Interviewer: How does a nanobody cover helices whose exposed hydrocarbon lies among charged and amide side chains, without leaving those polar groups unpaired? That is the problem posed by a carrier domain-containing protein from Candidatus Kaiserbacteria bacterium.

The target is: MKSYDEIVSEVKELIALKFNFPLEEIQPSSNISTLAKDSIQLFELLLSFEQYYQMEAAYEDVVQMHTVEDVTKYLAKNKYGVTQ

The starting nanobody is: QVQLQESGGGLVQAGGSLRLSCAASGSTSRILYMGWYRQAPGKEREFVAGILRSGIAAYADSVKGRFTISRDNAKNTVYLQMNSLKPEDTAVYYCAVGERSPYGTNGNVNKDPDYWGQGTQVTVSS

Here is the predicted structure of the unmutated complex.
């Protein structure tokens, strides 16, 4: 069972790894598309999330998620059944 | 185990089109990612296009606007429509598949697919 804070930490770590971006500069309010260099990085991040969390995100949900916090809340609700 | 069967390669003149197909068989329920890669002689294998079950796709810059990836989830088949072909597109094209990762690891955070096809030759003459 993962806590909300553990999910936040994992999301930041995946972003830092896939974007080659400093982990300490990523905040819950950070806009993910702004951190990416290109659409391939965004695609790779989405793939990594789906592989790591063993889930499929619907297109309609993906287009609504902009920040680290948005992704965290989505995972918390839809994968782990937890809230902040 | 997943087996991949590619088809559709061949010889075509510059400006022409080809459509590649790749059907996945075997234990296909965990397939998440399907993609196309290519390798020209003496070069490293490079990403061409990839697609998720949702239909979300990405392309290498060198093929954007000319190539279209699509998939039929019911048939576990991925396609690559290749238009406006250039001699620089000459390569062996490989179908590849990625499965969902085991819990608790970031082992699939790089782009290495789990299964690969045998490849199909595409040759674009000037």
């Amino acid at each position: 069972m993962k806590s909300y804070d553990e999910i936040v930490s994992e999301v930041k770590e995946l972003i830092a790894l896939k974007f080659n971006f400093p982990l300490e500069e990523i905040q819950p309010s950070s806009n993910i598309s702004t951190l990416a260099k290109d659409s391939i990085q965004l695609f790779e991040l989405l793939l990594s999330f789906e592989q790591y969390y063993q889930m499929e995100a619907a297109y309609e949900d993906v287009v609504q998620m902009h920040t680290v916090e948005d992704v965290t809340k989505y995972l918390a609700k839809n994968k782990y059944g937890v809230t902040q | 185990q997943v087996q991949l069967q590619e088809s559709g390669g061949g010889l075509v003149q510059a400006g022409g089109s080809l459509r590649l197909s790749c059907a996945a068989s075997g234990s296909t329920s965990r397939i998440l990612y399907m993609g196309w890669y290519r390798q020209a002689p003496g070069k490293e294998r490079e990403f061409v296009a990839g697609i998720l079950r949702s239909g979300i796709a990405a392309y290498a810059d060198s093929v954007k606007g000319r190539f279209t990836i699509s998939r039929d989830n019911a048939k576990n088949t991925v396609y690559l429509q290749m238009n406006s072909l250039k001699p620089e597109d000459t390569a062996v094209y490989y179908c590849a598949v990625g499965e969902r990762s085991p819990y608790g690891t970031n082992g699939n955070v790089n782009k290495d697919p789990d299964y690969w096809g045998q490849g199909t030759q595409v040759t674009v003459s000037s």

Designer: Every structure and change in binding here is predicted rather than measured. Numbering runs sequentially along each chain, not by an antibody scheme. Each variant is compared with the parent sequence, the best design so far.

Interviewer: What comes of L52W with R100K? In the binder's CDR2 loop, Leu52 rests against target Phe43, Leu46 and Leu47; in CDR3, Arg100 meets target Gln54 and forms a salt bridge with Glu56.

Designer: The variant is a poorer predicted binder, with no reliable pose. Tryptophan may be too bulky here, but its effect cannot be separated from the lysine's.

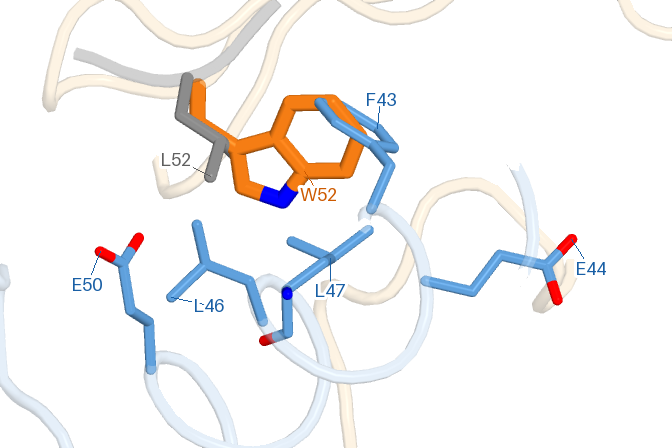
L52W overlaid on the parent pose near target Phe43, Leu46 and Leu47, with the old side chain gray, the new orange and target residues blue. These views use one predicted model apiece and draw its polar contacts as dashes; some don't hold up in repeat predictions, and the text doesn't count them.

Interviewer: And G50S, where the glycine only grazes target Phe43?

Designer: It underperforms in silico, and its placement is uncertain. Perhaps a side chain does not fit, or the backbone needs glycine's freedom.

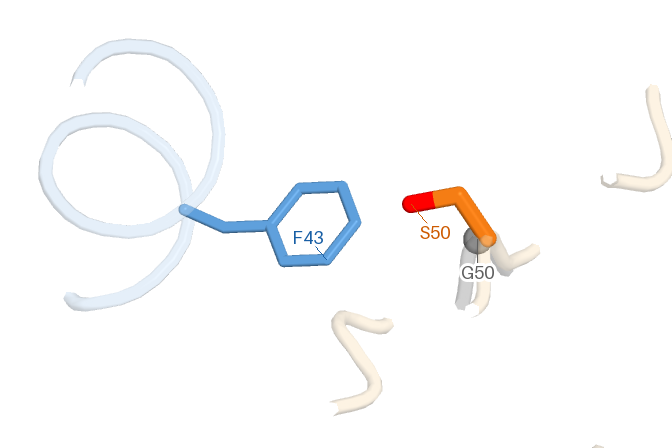
G50S overlaid on the parent pose beside target Phe43.

Interviewer: Binder Arg53 lies against target Glu56 in a salt bridge. What does R53V do?

Designer: It is predicted to be deleterious, and no dependable pose emerges. Valine has neither the reach nor the charge for that pairing, a plausible cause.

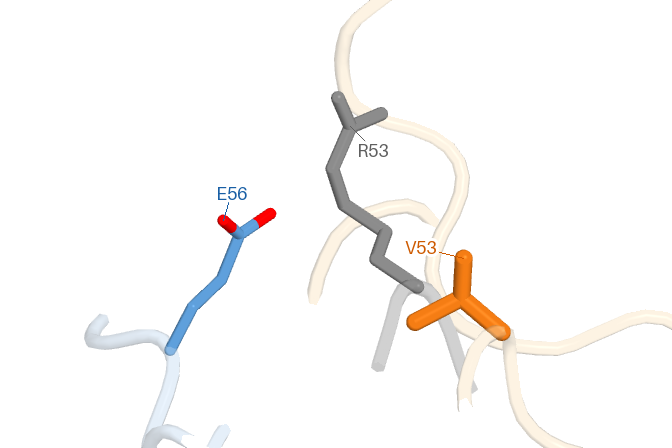
R53V beside target Glu56.

Interviewer: What about L52T, replacing the leucine against target Phe43, Leu46 and Leu47?

Designer: This is a far better predicted binder and becomes the parent sequence. Thr52 keeps target Phe43 and Leu46. New hydrogen bonds join binder Ser54 to the target's Ala57 backbone, and the binder's Tyr59 and Ser101 backbones to target Ser39 and Gln51, respectively. Some packing on target Gln51 and Tyr52 goes. The smaller residue may let neighboring loops settle closer.

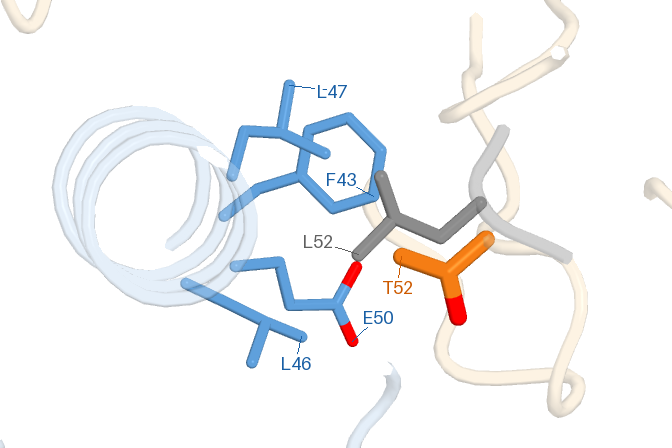
L52T among target Phe43, Leu46 and Leu47.

Interviewer: How does Y33V with R100E fare? Binder Tyr33, in CDR1, touches target Phe43 and Leu47, while binder Arg100 now touches only target Gln54.

Designer: By the model it is far less likely to bind, and it cannot be placed with confidence. Losing the ring could matter, as could putting an acid near target Glu56; this pair does not distinguish them.

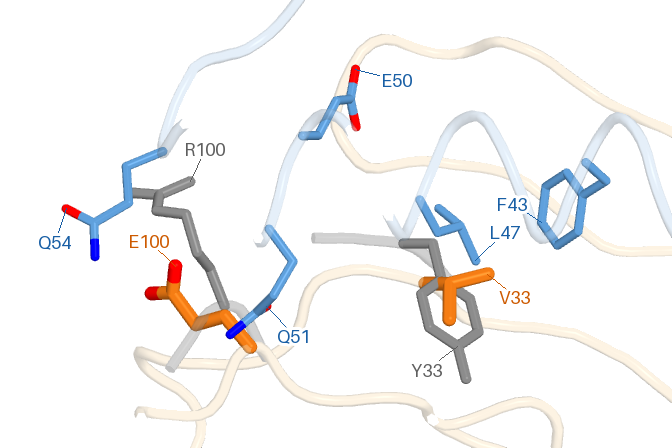
Y33V and R100E with target Phe43, Leu47 and Gln54.

Interviewer: And Y33K alone, at that same contact with target Phe43 and Leu47?

Designer: It is far inferior by the score. Lys33 keeps target Leu47 and forms a salt bridge with Glu44, but leaves Phe43. Binder Arg100 regains its bridge, while binder Tyr59 loses its hydrogen bond. Added charge pairs apparently cannot replace a broad ring on this nonpolar patch.

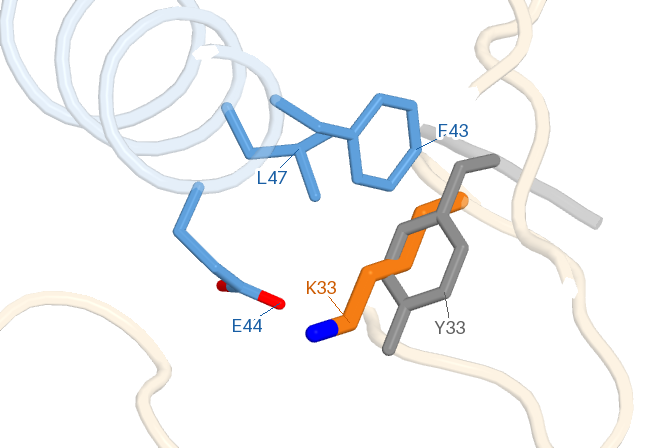
Y33K with target Phe43, Glu44 and Leu47.

Interviewer: What happens with G50Q, at the glycine skimming target Phe43?

Designer: The replacement is predicted to be strongly deleterious, with no trustworthy pose. Together with serine, it suggests there is little room here.

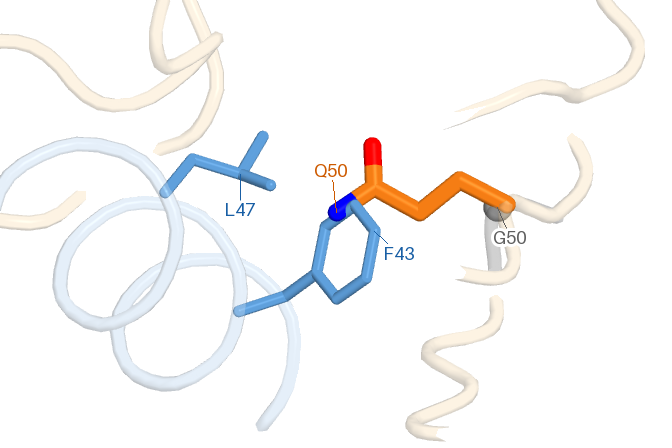
G50Q overlaid on the parent pose near target Phe43 and Leu47.

Interviewer: Consider S101T with P102D. The binder's Ser101 backbone hydrogen-bonds to target Gln51 and Gln54, and its Pro102 brushes the latter.

Designer: The pair outperforms in silico, and both are carried forward. Thr101 keeps those bonds and adds a side-chain bond to target Gln51, while Asp102 makes only glancing contact. Binder Val109 gains target Tyr52 but leaves Leu17 and Lys18, and binder Lys111 reaches target Gln51. The extra bond or a loop freed from proline could help; neither replacement is isolated.

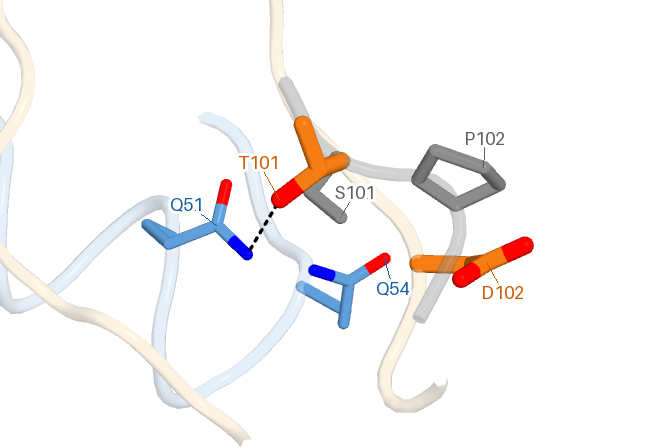
S101T and P102D beside target Gln51 and Gln54.

Interviewer: What of T101N, given threonine's bonds to those target glutamines?

Designer: It is predicted to be neutral, so threonine stays. Asparagine makes equivalent bonds, with some reshuffling further along CDR3, suggesting that either small polar residue serves.

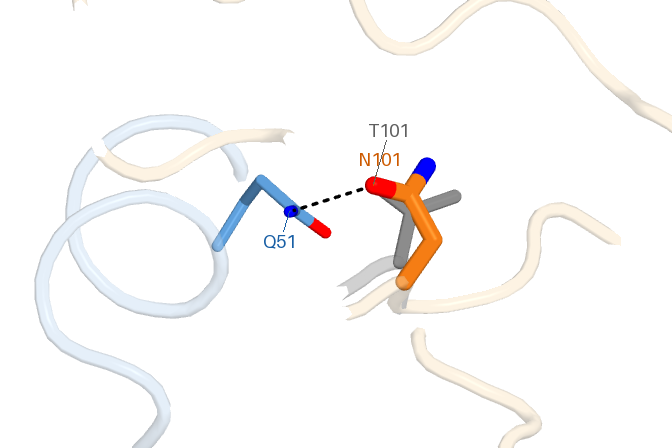
T101N beside target Gln51.

Interviewer: Binder Gly107 has no lasting target contact. What does G107V bring?

Designer: The variant is superior by the score and becomes the parent sequence. Val107 nestles against target Leu47 and Ser48, and its backbone hydrogen-bonds to Lys18 and Ser48. Binder Thr105 gains target Leu14 and Tyr52, and binder Asn106 gains target Leu17. In exchange, binder Tyr33, Tyr59 and Val109 lose target Phe43, Ser39 and Leu14, respectively. Valine probably adds nonpolar surface while steadying a different loop arrangement.

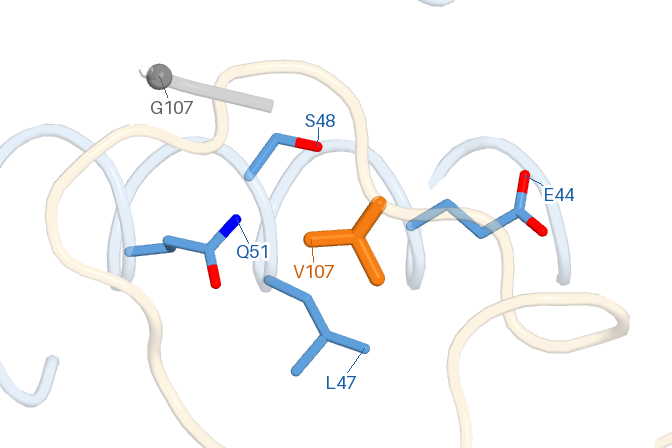
G107V near target Leu47 and Ser48, with the old binder overlaid on the new pose.

Interviewer: And V109P? That valine now lies against target Phe43 and Glu44, its backbone hydrogen-bonded to the glutamate.

Designer: It is a much poorer predicted binder. Pro109 sits against target Ser48 and Gln51 instead, and nearby binder residues lose contacts with target Leu14, Leu17 and Lys18. Proline restricts the backbone and lacks an amide hydrogen, which may disrupt the loop.

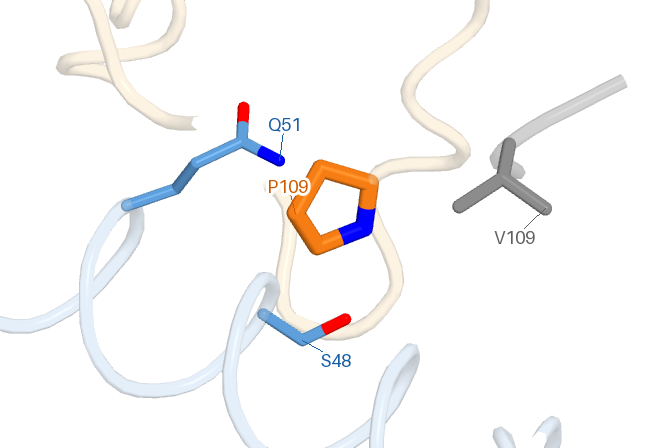
V109P near target Ser48 and Gln51, with the old binder overlaid on the new pose.

Interviewer: How about D102N, where the aspartate scarcely meets target Gln54?

Designer: The two are about level by the score, and aspartate remains. Asparagine is equally peripheral, though binder Thr52 picks up target Leu46. The charge here seems dispensable.

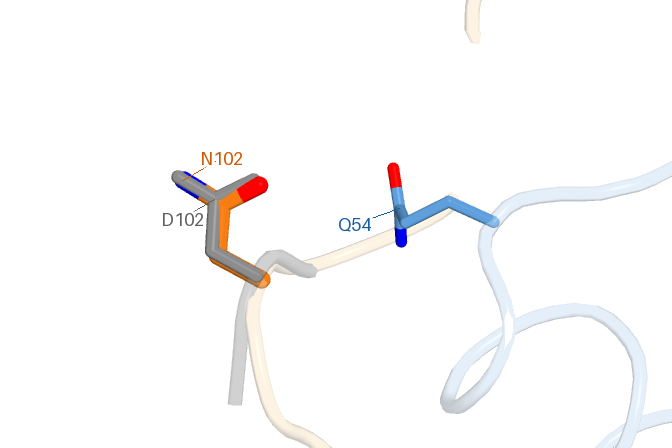
D102N beside target Gln54.

Interviewer: What does V109K do to the valine's contact with target Phe43 and Glu44?

Designer: The variant underperforms badly in silico. Lys109 leaves both, making a backbone hydrogen bond to target Lys18. Binder Val107 gains target Leu14 and Leu17, but binder Arg53 loses its salt bridge. As with proline, the loop seems to rearrange without valine to hold it.

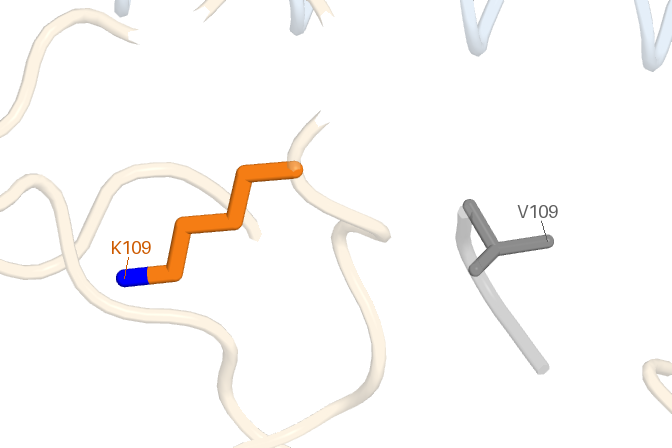
V109K with the old binder overlaid on the new pose and no target residue close enough to draw.

Interviewer: And K111E, at a lysine now without persistent target contact?

Designer: By the model, binding is about as likely, and lysine is retained. Glutamate makes no stable contact either, which probably explains why reversing the charge matters so little.

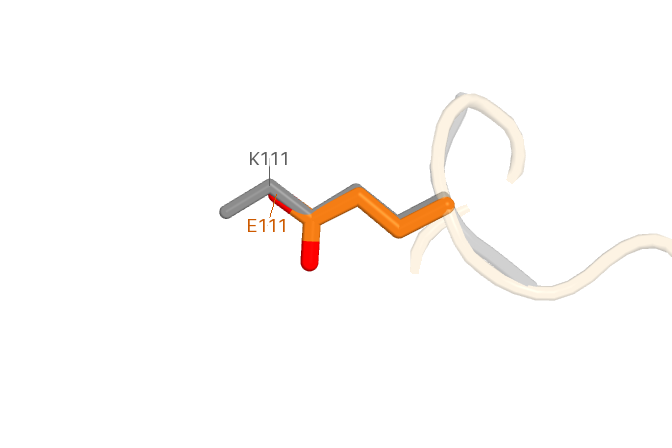
K111E, with no target residue near enough to show.

Interviewer: Binder Asn106 touches target Leu17 and Lys18, hydrogen-bonding to the lysine. What follows from N106M?

Designer: It performs comparably in silico and is not adopted. Methionine spreads across target Leu14, Leu17, Lys18 and Ser48 without that bond. Binder Tyr33 regains target Phe43, while binder Thr105 loses target Leu14. Gains and losses may cancel.

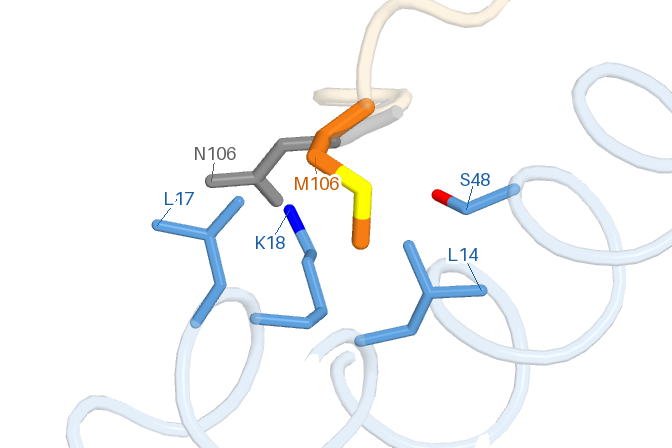
N106M among target Leu14, Leu17, Lys18 and Ser48.

Interviewer: What about Y33W, with the parent's tyrosine resting on target Leu47?

Designer: The predicted effect is neutral, so tyrosine stays. Tryptophan keeps that contact, and binder Thr52 gains target Leu46. Either aromatic ring appears to suffice.

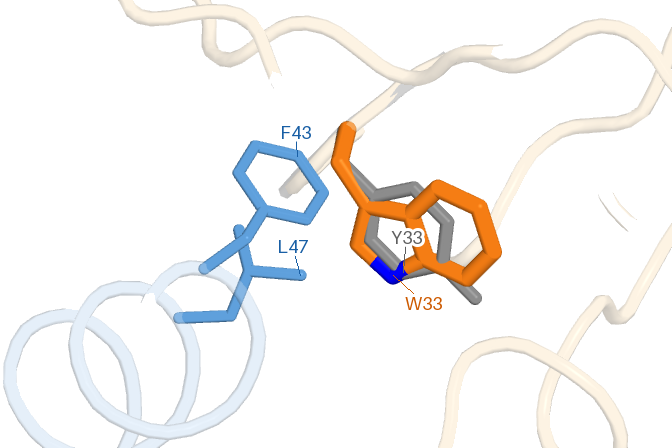
Y33W beside target Phe43 and Leu47.

Interviewer: Which design is best overall?

Designer: The one carrying L52T, S101T, P102D and G107V. It is a far better predicted binder than the start, with a confidently modelled interface.

Its sequence is: QVQLQESGGGLVQAGGSLRLSCAASGSTSRILYMGWYRQAPGKEREFVAGITRSGIAAYADSVKGRFTISRDNAKNTVYLQMNSLKPEDTAVYYCAVGERTDYGTNVNVNKDPDYWGQGTQVTVSS

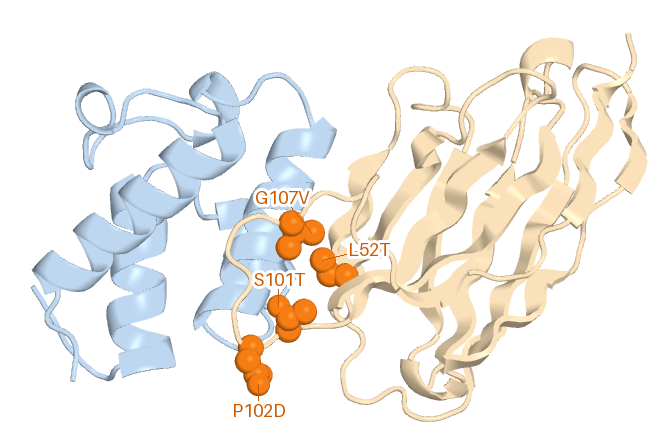
The whole final complex, with the target pale blue, the binder pale orange and side chains that differ from the start as orange spheres.

Interviewer: What does this target want from a binder?

Designer: The predictions favor close coverage of its nonpolar patch. Binder Thr52 and Ala58 meet target Phe43, binder Leu32 and an aromatic residue at 33 cover target Leu47, and binder Ile56, never varied, lies against target Leu46, Tyr59 and Val62. Threonine is preferred to leucine at binder position 52, and Arg53 is worth keeping opposite target Glu56.

In CDR3, they favor a small polar residue at 101 that bonds to target Gln51, and valines at 107 and 109 that combine packing with backbone hydrogen bonds. Binder positions 102, 106 and 111 tolerate the alternatives tried. They disfavor serine or glutamine in place of binder Gly50, trading the ring at 33 for a charge, and proline or lysine at 109.